Student: The target is a helix-turn-helix transcriptional regulator from Flavobacteriales: MNVVQNIKEIRTAKGINQDVIAEALSVDIAVISKIENGKRELKVNELSKIANCLGVDILYLFTYPKVFVDKESLPPNNDKISVTFEISPDKREHLLKLITGK

The starting antibody Fv, numbered sequentially along its heavy (HC) and light (LC) chains, is: VH: QVQLVQSGAEVKKPGASVKVSCKASGYTFTKHFISWVRQAPGQGIEWMGWILPLNDYANYAQKVQGRVTMTTDRSTSTAYMDLRSLRSDDTAVYYCARSGSSSKKSSYSSRGLAVWGQGTTVTVSS VL: DVVMTQSPLSLPVTLGQPASISCRSSQSLVSEDGNNYLNWFQQRPGQSPRRLIYKVSNRDSGVPDRFSGSGSGTDFTLKISRVEAEDVGFYYCMQNLELPYTFGGGTKVEIK

Here is the predicted structure of the unmutated complex.
Amino acid sequence: MNVVQNIKEIRTAKGINQDVIAEALSVDIAVISKIENGKRELKVNELSKIANCLGVDILYLFTYPKVFVDKESLPPNNDKISVTFEISPDKREHLLKLITGK
Amino acid sequence: QVQLVQSGAEVKKPGASVKVSCKASGYTFTKHFISWVRQAPGQGIEWMGWILPLNDYANYAQKVQGRVTMTTDRSTSTAYMDLRSLRSDDTAVYYCARSGSSSKKSSYSSRGLAVWGQGTTVTVSS
Amino acid sequence: DVVMTQSPLSLPVTLGQPASISCRSSQSLVSEDGNNYLNWFQQRPGQSPRRLIYKVSNRDSGVPDRFSGSGSGTDFTLKISRVEAEDVGFYYCMQNLELPYTFGGGTKVEIK
Repeated sequence: MNVVQNIKEIRTAKGINQDVIAEALSVDIAVISKIENGKRELKVNELSKIANCLGVDILYLFTYPKVFVDKESLPPNNDKISVTFEISPDKREHLLKLITGK
Repeated sequence: QVQLVQSGAEVKKPGASVKVSCKASGYTFTKHFISWVRQAPGQGIEWMGWILPLNDYANYAQKVQGRVTMTTDRSTSTAYMDLRSLRSDDTAVYYCARSGSSSKKSSYSSRGLAVWGQGTTVTVSS
Repeated sequence: DVVMTQSPLSLPVTLGQPASISCRSSQSLVSEDGNNYLNWFQQRPGQSPRRLIYKVSNRDSGVPDRFSGSGSGTDFTLKISRVEAEDVGFYYCMQNLELPYTFGGGTKVEIK
């Protein structure tokens, strides 16, 4: 589990520049580069600010690329519900049958 | 050109609310914080809070906490500041401002309030 | 909150002469990165503020080189080497080390 690498991958995939995180942490952009390259320790109080900048749950910084959903936390008024599973390719047909009721 | 264009002047009575808009152009709207500040007549400048349009992540100054809501509409690249329960001491010019540099040089890091809207006068009077 | 104190409040200057504005913060503005997060803004009559300087001494694009900033820790200075008529207006320092961002009370520069 490499939170620093996960942060870099999530940020890059979303096209978010390091300067957004730098503003939220009140540091120069060079500090964000050092964090992402393992040259500066990531502080615990910075994790929630980083997660907010990336638009993800703080737990996702640890679990990336896996997404876990608590059924009780799903909003009842959400027009869409997204659920993500980690499955092997050979289980794909089984999952599709379950979802479609075939 | 990076540009922030605000809605027009407003006259309100105490107890009402006001919603000021700030339309952004010339950059990727979702990738920069937008701050809101105000300047009362003959007084200094007060930072009210900021919002990140990507996900509406916002922080508010404690003095306006509970009365202010900042939102965005990404489809129109517009930020909004909604101030409720207006009092006469809310009379001010309200500015939106974006962080970063007004320069085209992307390699230098700058924080703070580099680009400002033209201001929106809000007058609260009986 | 970080309190920013400017002096003088009013600064009448002779055209072509230097001007100096002081800003003091209630706590150090030094970040872990060694930078001081202190900015200077100009507000001409009837206009929005314009950022002149960020991180103490870095001029924004298009800002004349007669404007310079210096200082560290809690004490900072904006200098105008040769005041021009267009420099009339209010000047504000601002810290962006921690939220809420806070401004000095302003200095009015006018030609005497």

Tutor: Every structure and binding outcome here comes from computational prediction, not measurement.

Student: Does HC S99H disrupt association with the target?

Tutor: No, predicted association is promoted, and this design becomes the parent. Both serine and histidine at this CDR-H3 position lie against target Glu23. The larger, polar ring may fit that acidic helix residue better.

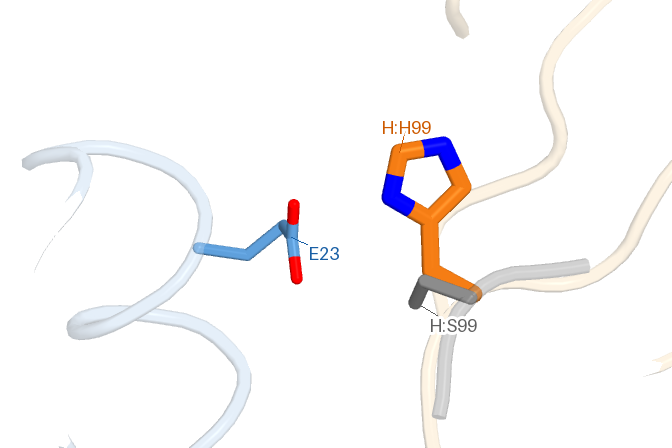
HC S99H beside target Glu23, with the old side chain gray, the new one orange and the target blue. Dashes in these pictures mark polar contacts in a single prediction; the text goes by what most predictions agree on, which may be fewer bonds.

Student: I only have budget for improvements. Does HC L52G + LC S31T qualify?

Tutor: It doesn't; predicted binding falls sharply. In the parent, HC Leu52 rests on target Val20 and Cys53, while LC Ser31 grazes target Ser26 and Val27. The new design cannot be placed reliably. Losing leucine's hydrophobic bulk is a plausible cause, but the swaps aren't separated.

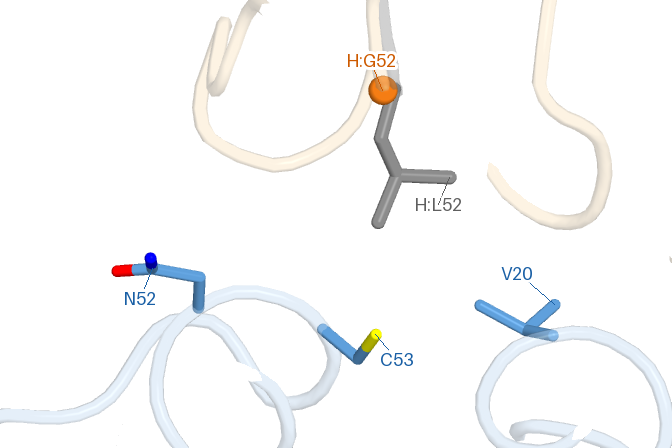
HC L52G laid onto the parent's pose, with target Val20, Asn52 and Cys53.

Student: Quick question: does LC S31A make it bind better?

Tutor: No, it is predicted to bind worse. Without the hydroxyl, this CDR-L1 residue brushes only target Ser26. LC Glu32 and Asp33 lose packing against target Val27 and Asp28, respectively, though HC Ser109 gains target Asp19. Serine may help position its loop.

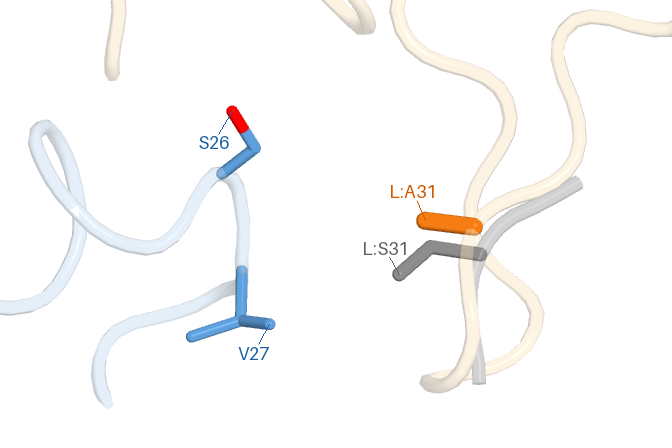
LC S31A with target Ser26 and Val27.

Student: What happens with HC L54Y + HC Y108R?

Tutor: Predicted binding improves, and both swaps enter the parent. In CDR-H2, Tyr54 keeps leucine's contact with target Ile16 and adds target Lys14, whose long side chain suits an aromatic ring. In CDR-H3, Tyr108 skims target Ile29, whereas arginine finds no lasting partner. The added packing may explain the gain, but neither swap is isolated.

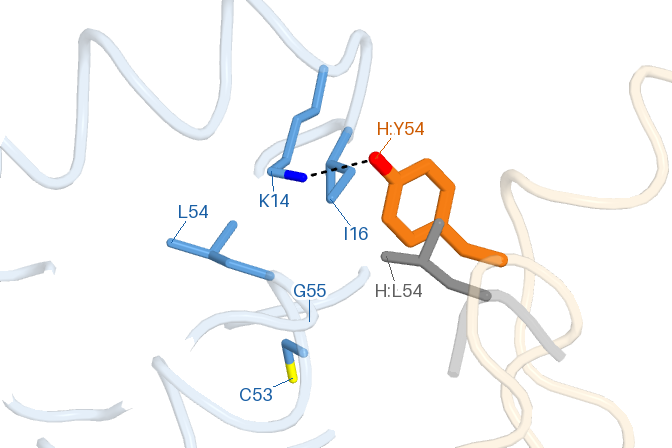
HC L54Y with target Lys14, Ile16 and Cys53 through Gly55.

Student: Does HC W50F + LC Y37V improve recognition?

Tutor: No, modelled recognition worsens greatly. HC Trp50 covers target Glu23 and Ala24, while LC Tyr37 meets target Val27 and hydrogen-bonds to the target's Asp28 backbone. Neither smaller replacement holds a contact. LC Asp33 and Leu97 also lose their hydrogen bonds, suggesting wider loosening.

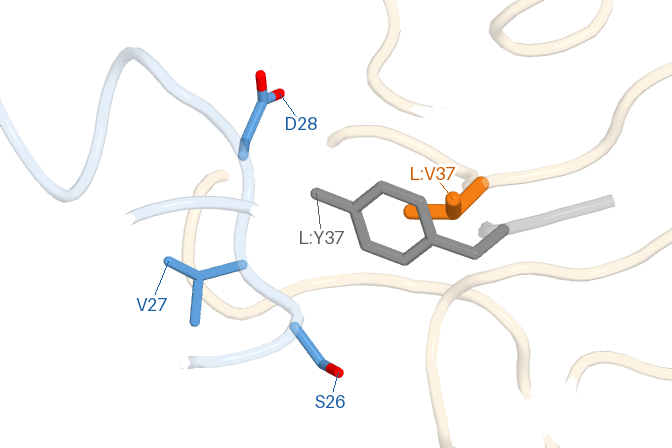
LC Y37V with target Ser26, Val27 and Asp28.

Student: Does LC Y37E disrupt association?

Tutor: No, predicted association is about the same, so the parent stays. Glutamate gives up both tyrosine contacts, LC Glu32 gains target Val31, and LC Asp33 nears the like-charged target Asp28. The ring seems dispensable, which casts suspicion on HC W50F in the previous design, although valine need not behave like glutamate.

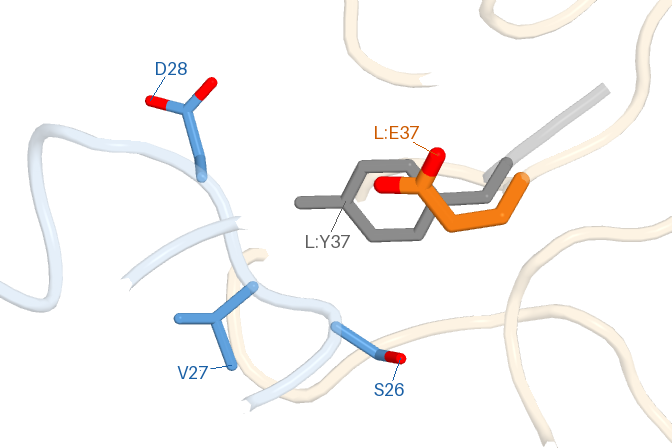
LC Y37E with target Ser26, Val27 and Asp28.

Student: Does HC Y57I + LC Y37W earn a place in my budget?

Tutor: It doesn't; computed binding drops steeply, with no dependable placement. The parent's HC Tyr57 lies against target Asn52 and Cys53. Isoleucine may cover them poorly, or tryptophan may crowd the target's Val27 loop, but there are no reliable new contacts to decide.

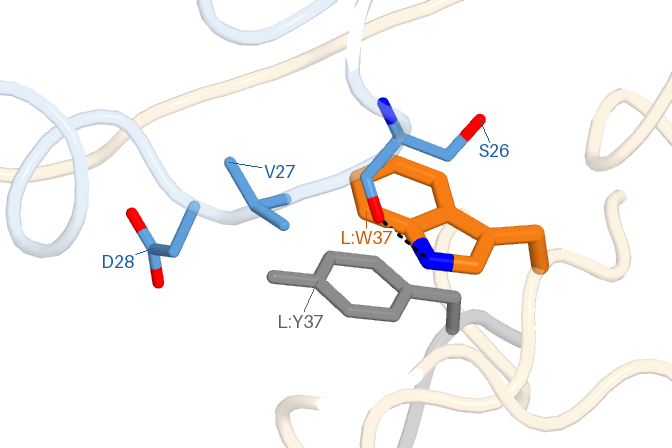
LC Y37W with target Ser26, Val27 and Asp28.

Student: Does HC R111L + LC D33Q bind better?

Tutor: No, it is expected to bind far worse. HC Arg111 forms a salt bridge with target Glu23 and reaches target Ser26 and Val27; uncharged leucine only rests against the glutamate. LC Tyr101 loses its hydrogen bond there too. LC Gln33 touches target Asp28 and Val31 but lacks aspartate's bond to the backbone. Either swap could be costly.

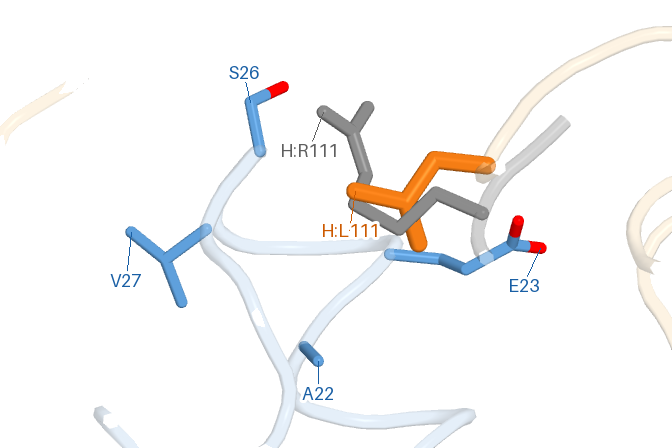
HC R111L with target Ala22, Glu23, Ser26 and Val27.

Student: What happens when the binder carries HC R108K?

Tutor: Predicted binding stays level, and the parent keeps arginine. Neither side chain engages the target consistently, so exchanging one positive charge for another probably matters little.

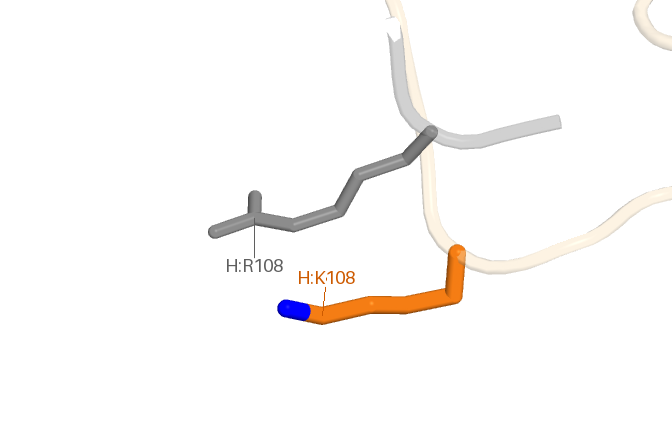
HC R108K, with the parent laid onto the new pose.

Student: Does HC S109R confer improved recognition?

Tutor: No; modelled recognition is essentially unaffected. Serine in CDR-H3 grazes target Asp19 and Ile29. Arginine leans more fully on that isoleucine but gains no salt bridge, and it isn't kept.

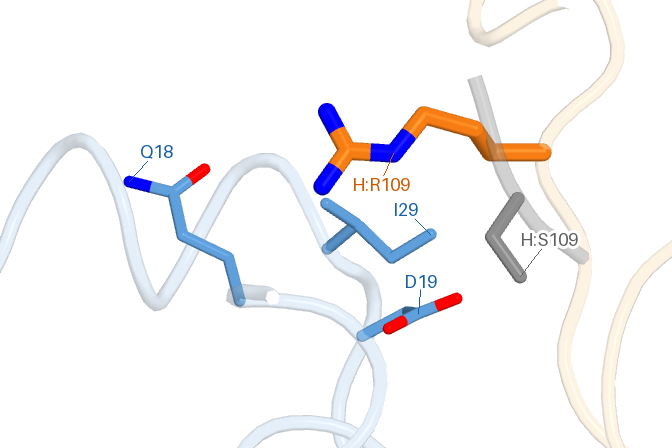
HC S109R with target Gln18, Asp19 and Ile29.

Student: Does HC G112L disrupt association?

Tutor: Yes, predicted association weakens. The backbone of HC Gly112 hydrogen-bonds to target Glu23. With leucine, that bond disappears, as do the glutamate's salt bridge with HC Arg111 and hydrogen bond with LC Tyr101. New contacts from LC Tyr37 and Asn96 to target Ser26 apparently don't compensate. Glycine probably leaves room for this polar network.

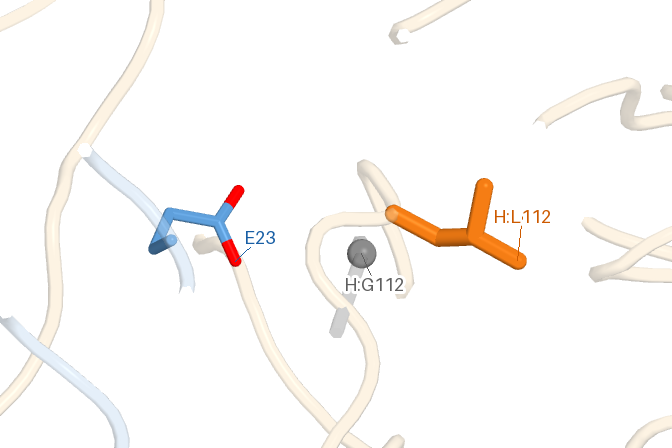
HC G112L with target Glu23.

Student: Does HC N55I qualify for my budget?

Tutor: It doesn't; predicted binding goes far down. Asn55 in CDR-H2 hydrogen-bonds to the backbone of target Asn52 and Cys53, near a helix end. Isoleucine touches target Cys53 and Gly55, but its side chain cannot hydrogen-bond, probably leaving those backbone groups unsatisfied.

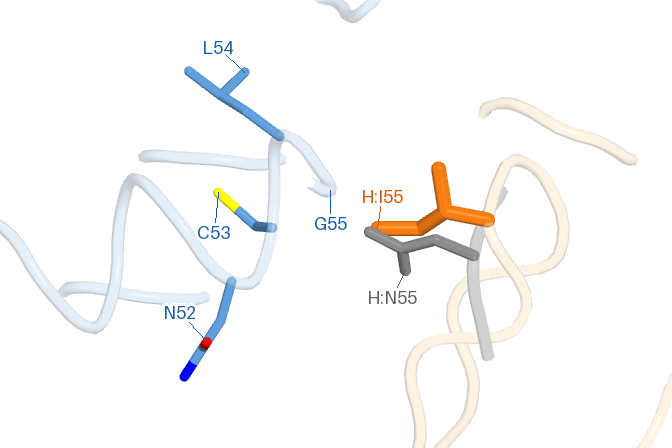
HC N55I with target Asn52 through Gly55.

Student: Does HC N55D make it bind better?

Tutor: No, computed binding is worse. Aspartate bonds to the backbone of target Gly55 instead of Asn52 and Cys53. It resembles asparagine in shape but, like isoleucine, lacks a side-chain hydrogen-bond donor, which may be what this spot needs.

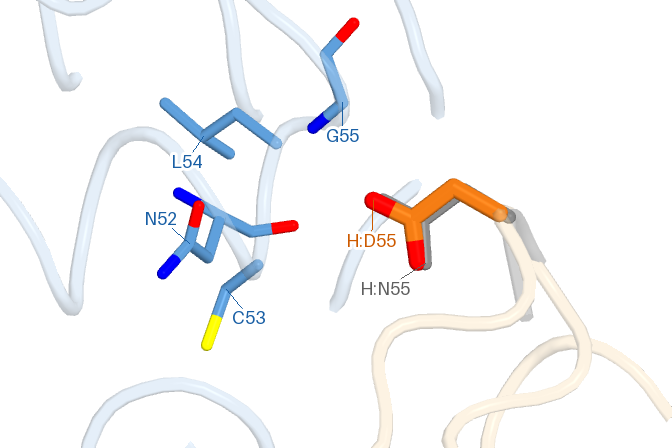
HC N55D with target Asn52 through Gly55.

Student: What happens with HC Y57D + LC D33N?

Tutor: Predicted binding deteriorates greatly, and the pose shifts. HC Asp57 retains target Asn52 but loses Cys53; LC Asn33 retains target Val31 but loses the bond to Asp28's backbone. The HC Arg111 salt bridge goes too, along with HC Leu52's contact with target Cys53 and LC Tyr37's with target Val27. Neither swap can be singled out.

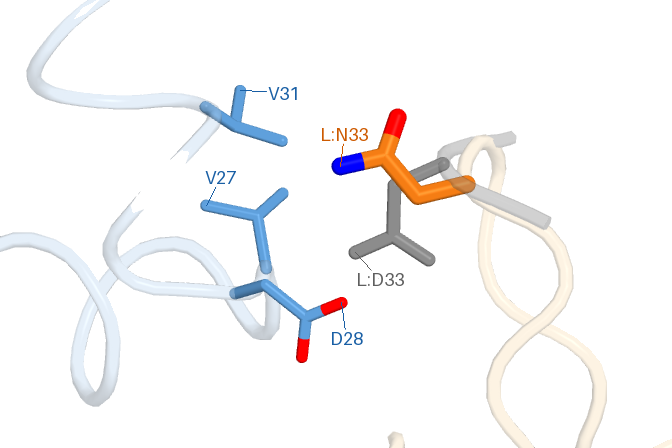
LC D33N with target Val27, Asp28 and Val31.

Student: Does HC L52A improve recognition?

Tutor: No, modelled recognition is much worse. Alanine doesn't reach target Val20 and Cys53, and HC Trp50 slips off target Ala24. LC Asn35 gains a hydrogen bond to target Asp28, but LC Asp33 brings a like charge close. This lone swap suggests that leucine's hydrophobic bulk anchors the binder, consistent with the earlier glycine design.

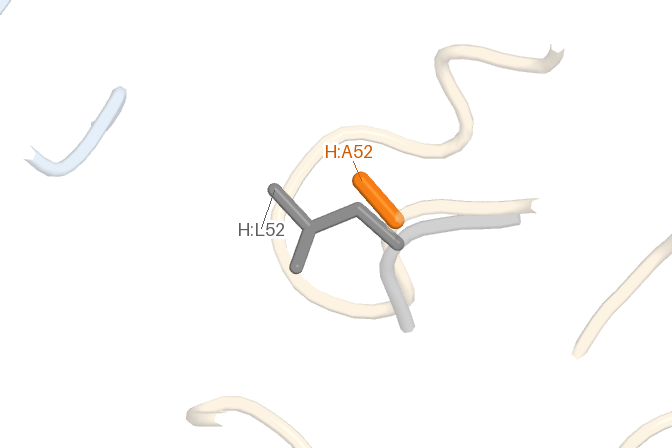
HC L52A, with the parent laid onto the new pose.

Student: Does HC S107T disrupt association?

Tutor: No, predicted association hardly changes, and the parent stands. Serine has no stable partner and threonine only skims target Asp28, so this CDR-H3 position looks peripheral.

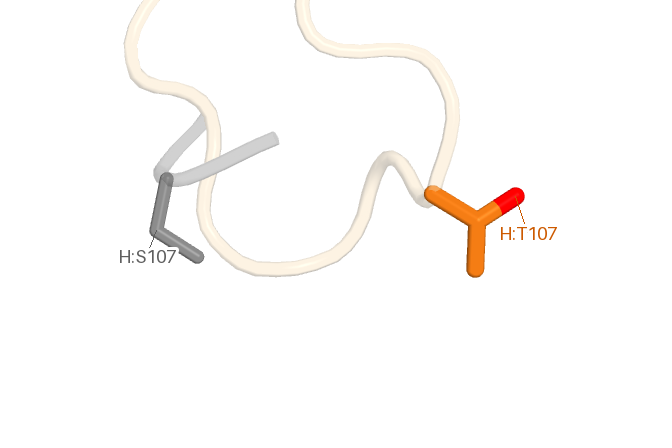
HC S107T, with the parent laid onto the new pose.

Student: Is HC S109F + LC S31K worth my budget?

Tutor: It isn't; predicted binding is flat. Both serines make only glancing contact. HC Phe109 settles against target Ile29, while LC Lys31 lies along target Ser26 and Val27 and bonds to the target's Leu25 backbone. However, LC Leu97 loses its backbone bond to target Ser26, perhaps offsetting those gains.

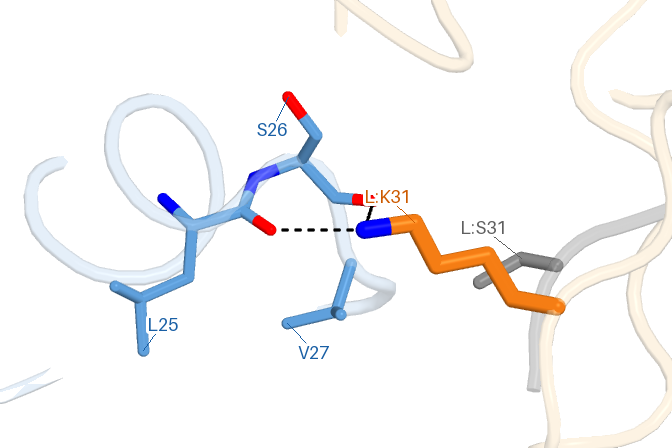
LC S31K with target Leu25, Ser26 and Val27.

Student: Does HC N55D + HC G100L bind better?

Tutor: No, it is predicted to bind far worse. HC Asp55 again switches to target Gly55. HC Gly100 brushes target Glu23, whereas leucine meets target Asp19, and HC Trp50 loses target Ala24. The drop exceeds that of HC N55D alone, suggesting that added bulk in CDR-H3 does further harm.

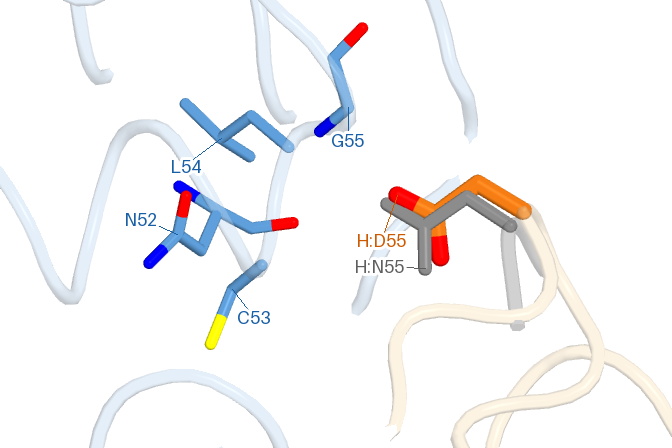
HC N55D with target Asn52 through Gly55.

Student: Which design comes out best?

Tutor: The one carrying HC S99H + HC L54Y + HC Y108R. It is predicted to bind far better than the start, with moderate confidence in its interface: VH: QVQLVQSGAEVKKPGASVKVSCKASGYTFTKHFISWVRQAPGQGIEWMGWILPYNDYANYAQKVQGRVTMTTDRSTSTAYMDLRSLRSDDTAVYYCARHGSSSKKSSRSSRGLAVWGQGTTVTVSS VL: DVVMTQSPLSLPVTLGQPASISCRSSQSLVSEDGNNYLNWFQQRPGQSPRRLIYKVSNRDSGVPDRFSGSGSGTDFTLKISRVEAEDVGFYYCMQNLELPYTFGGGTKVEIK

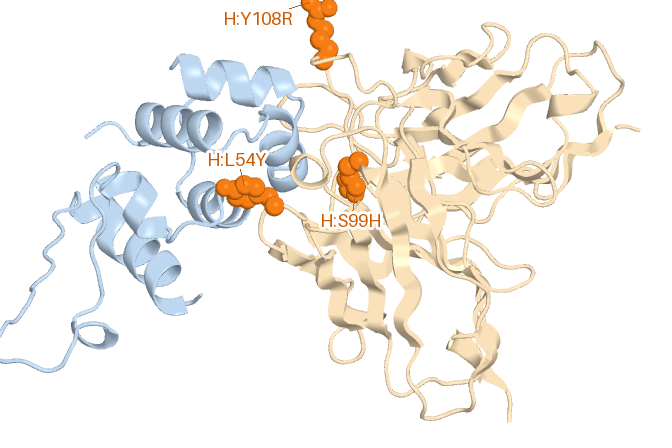
The final complex, target pale blue and binder pale orange, with side chains that differ from the start as orange spheres.

Student: So what does this target want?

Tutor: The predictions favor a polar network around target Glu23: a positive HC Arg111, with hydrogen bonds from HC His99, LC Tyr101 and the HC Gly112 backbone. They also favor hydrophobic HC Leu52 against target Val20 and Cys53, and the amide of HC Asn55 at the helix end. Aromatics at HC 50, 54 and 57 and aspartate at LC 33 look useful, though that evidence comes from paired swaps. LC Glu32 bridges to target Arg40 and Lys43, and LC Lys55 to target Asp28, but neither is varied.

The tested swaps at HC 107 and 109, and lysine for arginine at HC 108, offer little. The predictions argue against shrinking HC Leu52, removing the amide of HC Asn55, trimming LC Ser31 to alanine, or putting bulk in place of the HC glycines near target Glu23.